# Substitutions in a minibinder against ClpS

The target was the ATP-dependent Clp protease adapter protein ClpS, from Nostocales.

Target sequence: MSVETIEKRSTSRQLAPRYRVLLHNDDYNSMEYVVKVLMTTVTSITQPQAVSIMMEAHHNGLALVISCAQEHAEFYCETLTNHGLISTIEPDE

Starting binder: GRKSPAEMLRELYEKIKKRAEQGEFDLTLIEIWLAIYDMVPDKFLEGKREEIEEIKEELLELEARQ

Predicted structure:
Amino acid sequence: MSVETIEKRSTSRQLAPRYRVLLHNDDYNSMEYVVKVLMTTVTSITQPQAVSIMMEAHHNGLALVISCAQEHAEFYCETLTNHGLISTIEPDE
Amino acid sequence: GRKSPAEMLRELYEKIKKRAEQGEFDLTLIEIWLAIYDMVPDKFLEGKREEIEEIKEELLELEARQ
């Protein structure tokens, strides 16, 4: 689309939009590398959580990493991508 | 998915073995292996259960030795 119209269509009571950071399946990076990048990028994630995210992305093709404010989601997605992982964001419904 | 949980566990084990043969003990890889094992229901390991359990015992022994 040529023009993105970002405007408040909601009342002042609506919370700021949240975005989901997603990890896609990746056959090129080792399991330990994916876990390391997740933990160093999103420091609130523990090793078992990072393993769970990696496993879900592998089995289902896609996994939720975290839900957060748009600016943080953009940062996480860019950082994951810069480290060779496949990441996208989408609005949280 | 492309790899079954049993295949993932075997692949990581082979990497752990290869590093151990080179004198490199990596606790992080063993802990990742165990985390995967804990997440996989037993029914997805049937047919390979004895093999996976033997690997688990070997990795726990390696971990205990540091």
């Amino acid at each position: 689309m040529s023009v993105e119209t970002i405007e408040k269509r909601s009342t002042s009571r609506q919370l700021a939009p949240r975005y989901r950071v997603l990890l896609h399946n990746d056959d090129y990076n080792s399991m330990e590398y994916v876990v390391k990048v997740l933990m160093t990028t999103v420091t609130s994630i523990t090793q078992p959580q990072a393993v769970s995210i990696m496993m879900e992305a592998h089995h289902n093709g896609l996994a939720l990493v975290i839900s957060c404010a748009q600016e943080h989601a953009e940062f996480y997605c860019e950082t994951l991508t810069n480290h060779g992982l496949i990441s996208t964001i989408e609005p949280d419904e | 998915g492309r790899k079954s949980p049993a295949e993932m566990l075997r692949e990581l084990y082979e990497k752990i073995k290869k590093r151990a043969e080179q004198g490199e003990f990596d606790l992080t890889l063993i802990e990742i292996w165990l985390a995967i094992y804990d997440m996989v229901p037993d029914k997805f390991l049937e047919g390979k259960r004895e093999e996976i359990e033997e690997i688990k015992e070997e990795l726990l022994e390696l971990e205990a030795r540091q």

All structures and binding outcomes here were predicted by computation, and none was measured.

## Lys3Leu and Ala35Lys

The first candidate changed binder Lys3, a loop residue that lay against target His58 and made a backbone hydrogen bond to it, and Ala35, which met target Val51 from helix 2. Computed binding went down, so the starting design remained the baseline, the best design so far. No reliable complex emerged. A charge beside nonpolar Val51 may have been costly, but neither substitution was tested alone.

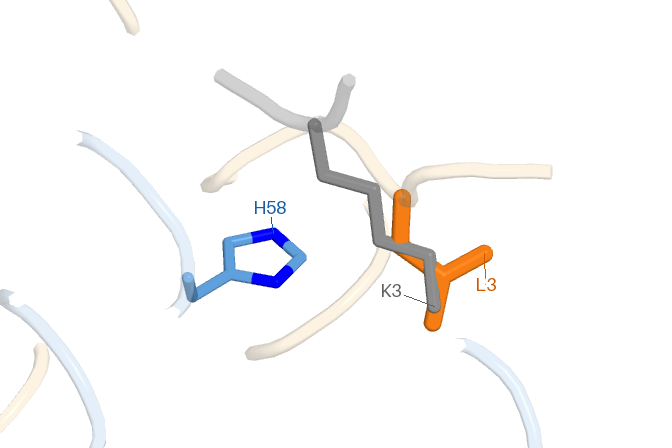
Lys3Leu beside target His58, with the old side chain gray, the new one orange and target residues blue. Each close-up shows one of several predicted models, with close polar atoms joined by dashes; the text follows the consensus of the predictions, so the two can differ.

## Glu31Asp

Binder Glu31, in helix 2, only grazed target Gln47. With aspartate there, predicted affinity held about level, and the baseline stayed. The shorter acid grazed Gln47 too, suggesting that length mattered little here.

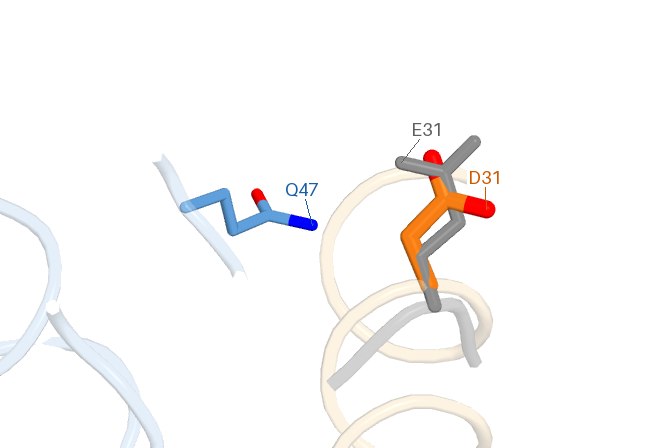
Glu31Asp beside target Gln47.

## Lys15Val

From helix 1, binder Lys15 formed a salt bridge with target Glu32. Valine decreased predicted affinity and was dropped. The binder's placement became uncertain, probably because a short, uncharged side chain could not pair with the acid.

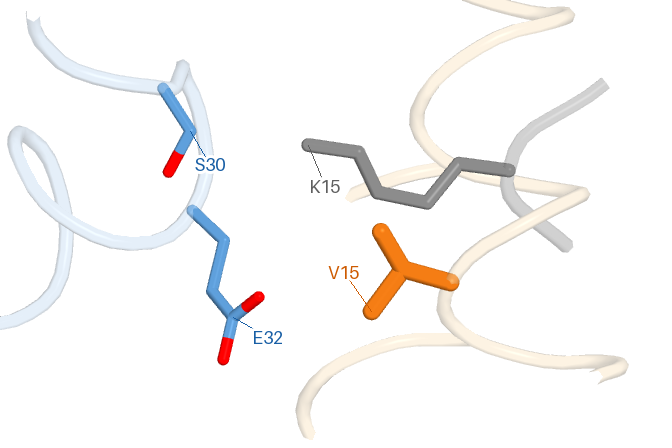
Lys15Val near target Ser30 and Glu32.

## Met8Leu and Ile36Phe

Binder Met8, in helix 1, nestled among target Met31, Met54, Met55 and His58, while Ile36, in helix 2, touched target Val51 and Met55. Computed binding went down for the pair, which was discarded. The complex could not be modelled with confidence. Branched leucine or bulky phenylalanine may have fitted this methionine-rich surface poorly, though their effects could not be separated.

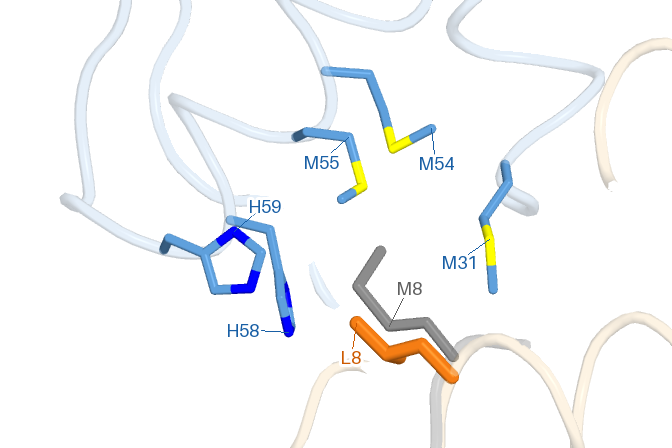
Met8Leu, laid onto the baseline's pose, among target Met31, Met54, Met55, His58 and His59.

## Arg19Met

Binder Arg19, in helix 1, had a marginal contact with target Glu32. Methionine left predicted affinity essentially unchanged and was not kept. It found no lasting partner, and binder Lys3 lost its packing against target His58. Arg19 apparently contributed little at this stage.

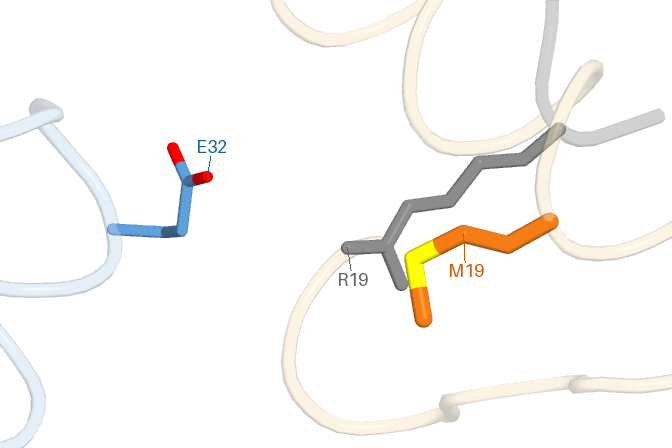
Arg19Met near target Glu32.

## Ile36Arg

This candidate altered only binder Ile36, which rested on target Val51 and Met55. Predicted affinity decreased, and the baseline stood. No dependable arrangement was found, plausibly because a long, charged side chain suited that nonpolar patch badly.

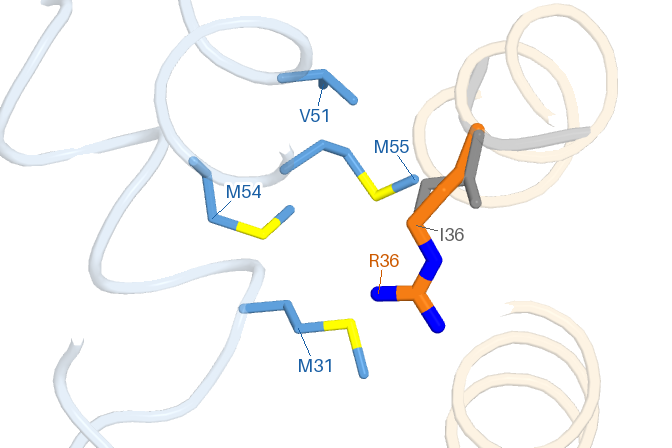
Ile36Arg, laid onto the baseline's pose, near target Met31, Val51, Met54 and Met55.

## Ala35Ile

The methyl group of binder Ala35 reached only target Val51. Computed binding went up with isoleucine, and this candidate became the baseline. Ile35 kept Val51 and added target Gln47 and Pro48, so the larger hydrophobic side chain probably covered surface that alanine had left open.

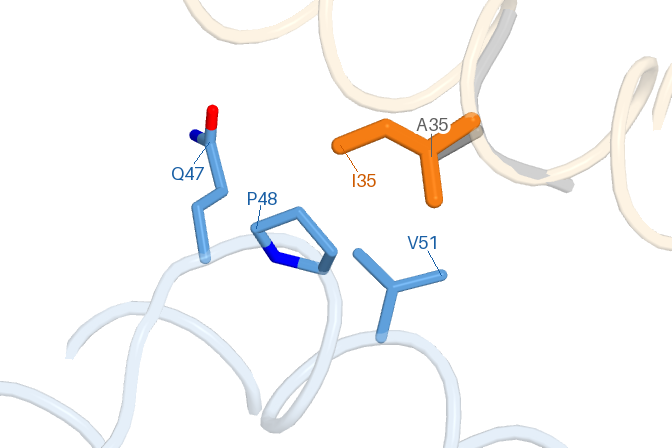
Ala35Ile against target Gln47, Pro48 and Val51.

## Glu11Lys

In the new baseline, Glu11 of binder helix 1 just brushed target Met31. Reversing its charge sent computed binding down, and the substitution was dropped. No convincing complex was obtained. So light a contact did not explain this, although repulsion from binder Lys15, one helical turn away, was a possibility.

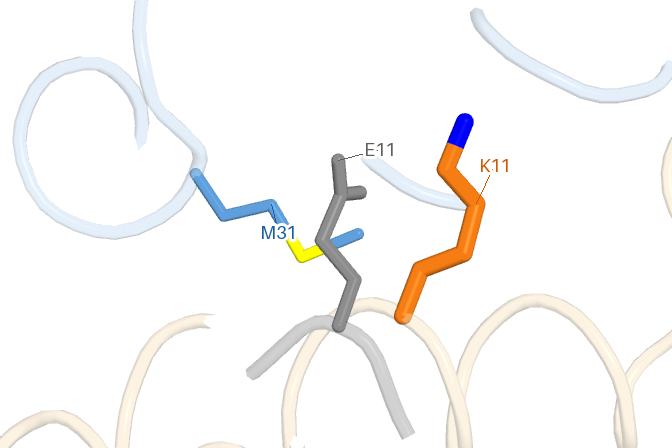
Glu11Lys beside target Met31.

## Thr28Asn

Binder Thr28, in helix 2, made only glancing contact with target Gln47. Predicted affinity increased greatly with asparagine, which joined Ile35 in the baseline. Asn28 itself still only skimmed Gln47, but binder Glu11 and Leu12 now packed against target Met31. The gain may have come from a subtle reseating of the binder, since the local contact did not account for it.

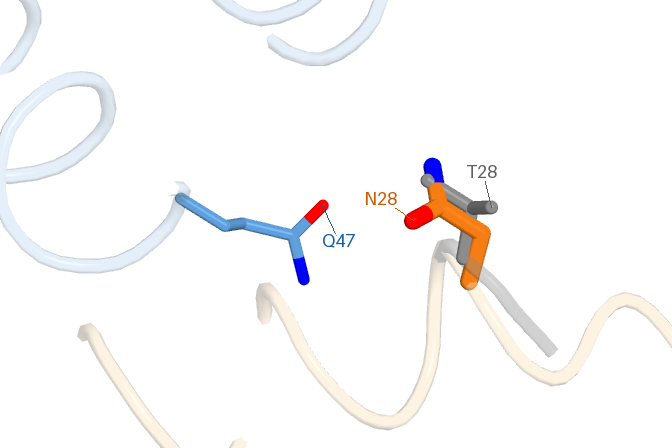
Thr28Asn beside target Gln47.

## Lys3Arg and Ile36Leu

Binder Lys3 now made backbone hydrogen bonds with target His58 and His59 and lay against His58, while Ile36 touched target Met55. Together the substitutions decreased predicted affinity, and neither was retained. Both new residues kept those contacts, but binder Leu12 lost target Met31, perhaps reflecting a small shift of helix 1.

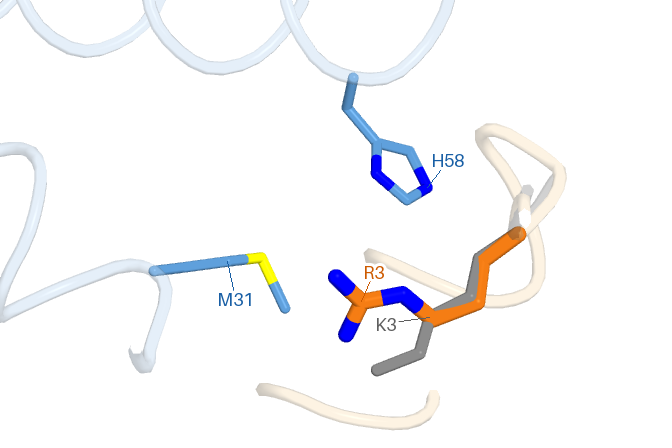
Lys3Arg with target Met31 and His58.

## Val40Met

Binder Val40 sat in a loop, at the fringe of target Met55. Computed binding hardly moved with methionine, so the baseline stayed. The longer side chain made no persistent contact, suggesting that it lay outside the useful interface.

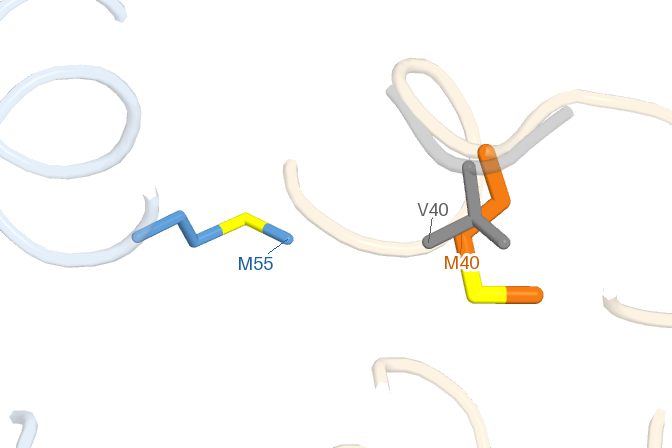
Val40Met near target Met55.

## Gly1Ile and Ile32Val

Gly1, at the binder's amino terminus, grazed target His58, and Ile32, in helix 2, packed against target Glu32 and Val51. Computed binding went down sharply, and the candidate was set aside. Ile1 had no stable partner, Val32 kept only Val51, and binder Leu12 lost target Met31. Trimming position 32 may have loosened the packing, though Gly1Ile could also have contributed.

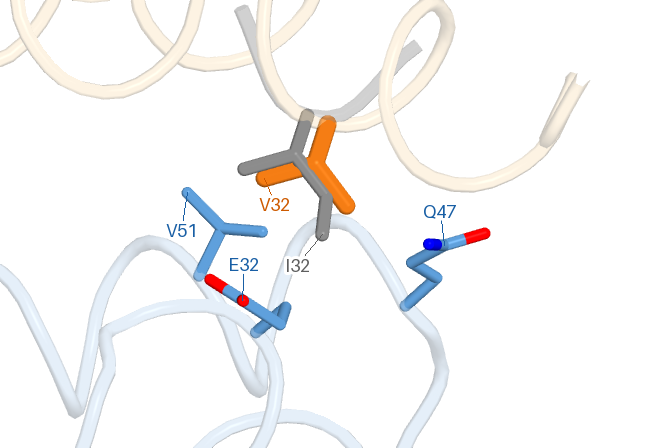
Ile32Val near target Glu32, Gln47 and Val51.

## Ile32Phe

Here binder Ile32, the neighbor of target Glu32 and Val51, was changed alone. A large decrease in predicted affinity followed, leaving the baseline in place. The binder had no well-defined position, and the rigid ring was probably too large for the space.

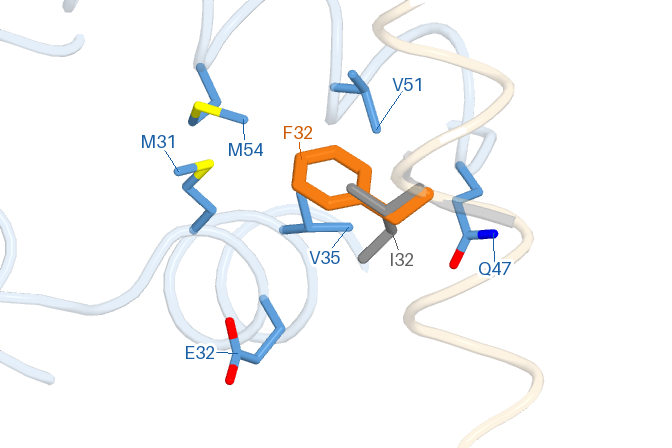
Ile32Phe, laid onto the baseline's pose, among target Met31, Glu32, Val35, Gln47, Val51 and Met54.

## Lys3Glu and Lys15Arg

Binder Lys3 engaged target His58 and His59, while Lys15 both packed against target Glu32 and formed a salt bridge with it. Predicted affinity decreased steeply, and both lysines stayed. Glu3 kept only the backbone hydrogen bond to His58, Arg15 kept only the salt bridge, and binder Glu11 and Leu12 lost target Met31. Weaker packing along this side of the binder was a likely cause, but could not be assigned to either substitution.

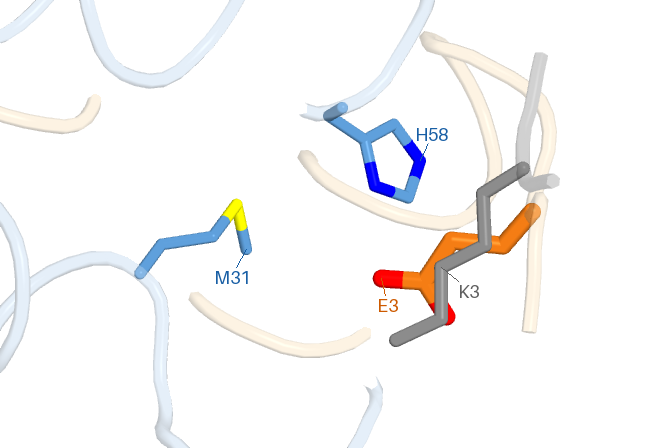
Lys3Glu with target Met31 and His58.

## Ile36Leu

This candidate exchanged only binder Ile36, which contacted target Met55, for its isomer. Computed binding went far down, and isoleucine stayed. Leu36 still touched Met55, so the contacts did not explain the drop, although isoleucine's branching may have fitted better. This substitution could by itself have accounted for the earlier decrease alongside Lys3Arg.

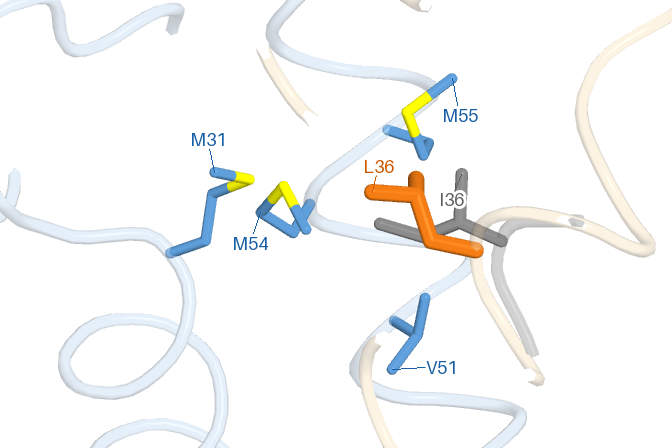
Ile36Leu near target Met31, Val51, Met54 and Met55.

## Ile35Met

Binder Ile35 lay across target Gln47, Pro48 and Val51. Methionine decreased predicted affinity by a wide margin and was not adopted. It reached the same residues, yet binder Leu12 lost target Met31. Compact, branched isoleucine may have seated the binder more firmly than either flexible methionine or small alanine.

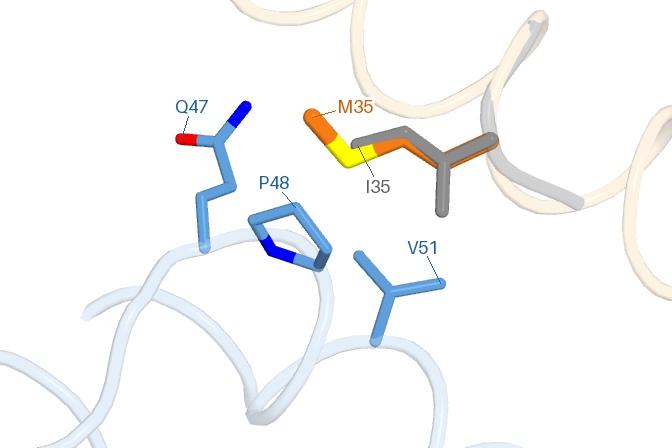
Ile35Met against target Gln47, Pro48 and Val51.

## Gly1Ser and Met39Gln

Binder Gly1 lightly touched target His58, and Met39, in helix 2, leaned on target Val51 and Ser52. Computed binding went up, and both substitutions entered the baseline. Ser1 made no consistent contact. Gln39 kept Ser52 and formed a hydrogen bond to the backbone of target Pro48, while both it and binder Ile32 ceased to pack against Val51. The hydrogen bond plausibly outweighed those losses, but neither substitution was tried separately.

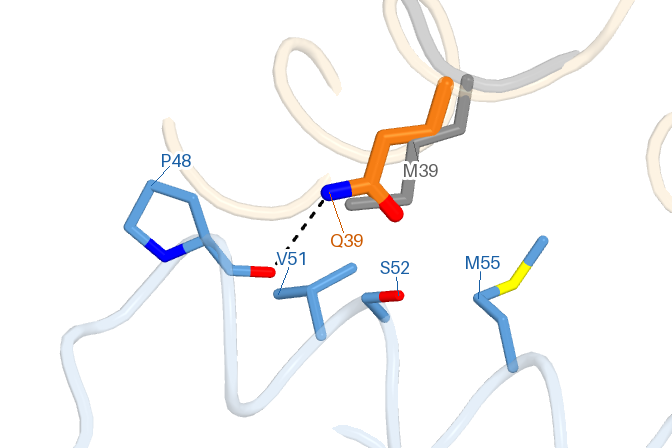
Met39Gln near target Pro48, Val51, Ser52 and Met55.

## The final design

The best design carried Gly1Ser, Thr28Asn, Ala35Ile and Met39Gln.

Final binder: SRKSPAEMLRELYEKIKKRAEQGEFDLNLIEIWLIIYDQVPDKFLEGKREEIEEIKEELLELEARQ

Its predicted affinity was far above that of the start, and its interface was modelled confidently. In this model, binder Asn28 made a hydrogen bond to target Gln47, Arg19 joined Lys15 in a salt bridge with target Glu32, and Arg2 rested against target His58.

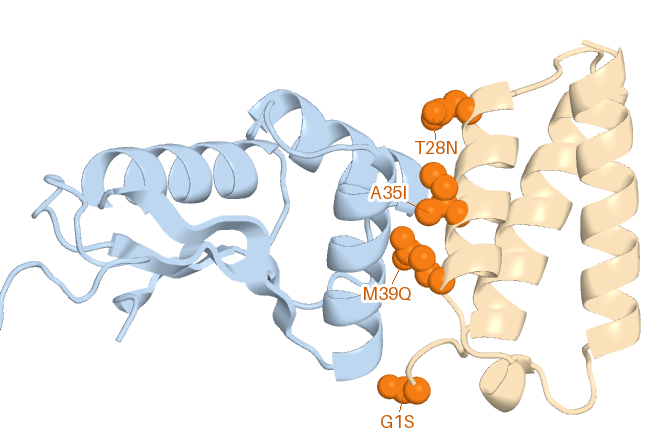
The final complex, with the target pale blue, the binder pale orange and side chains that differ from the start as orange spheres.

## What ClpS wants from a binder

The predictions favored closely fitted nonpolar side chains at the center: binder Met8 among the target's methionines and His58, Ile32 against target Glu32, Ile35 over target Gln47, Pro48 and Val51, and Ile36 on target Met55. Binder Leu12 packing against target Met31 appeared with the largest gain and vanished in several weaker candidates.

Around that center, they favored binder Lys15 opposite target Glu32, Lys3 beside target His58, and glutamate over lysine at binder position 11. Amide side chains appeared to suit the polar rim, with binder Asn28 facing target Gln47 and, less certainly, Gln39 reaching the backbone of target Pro48. The substitutions tried at binder positions 19, 31 and 40 made little difference.

The predictions argued against removing the charge at binder position 15, adding one at 36, or placing an aromatic ring at 32. Even leucine at 36 and methionine at 35 sharply decreased predicted affinity, so shape appeared to matter along with hydrophobicity.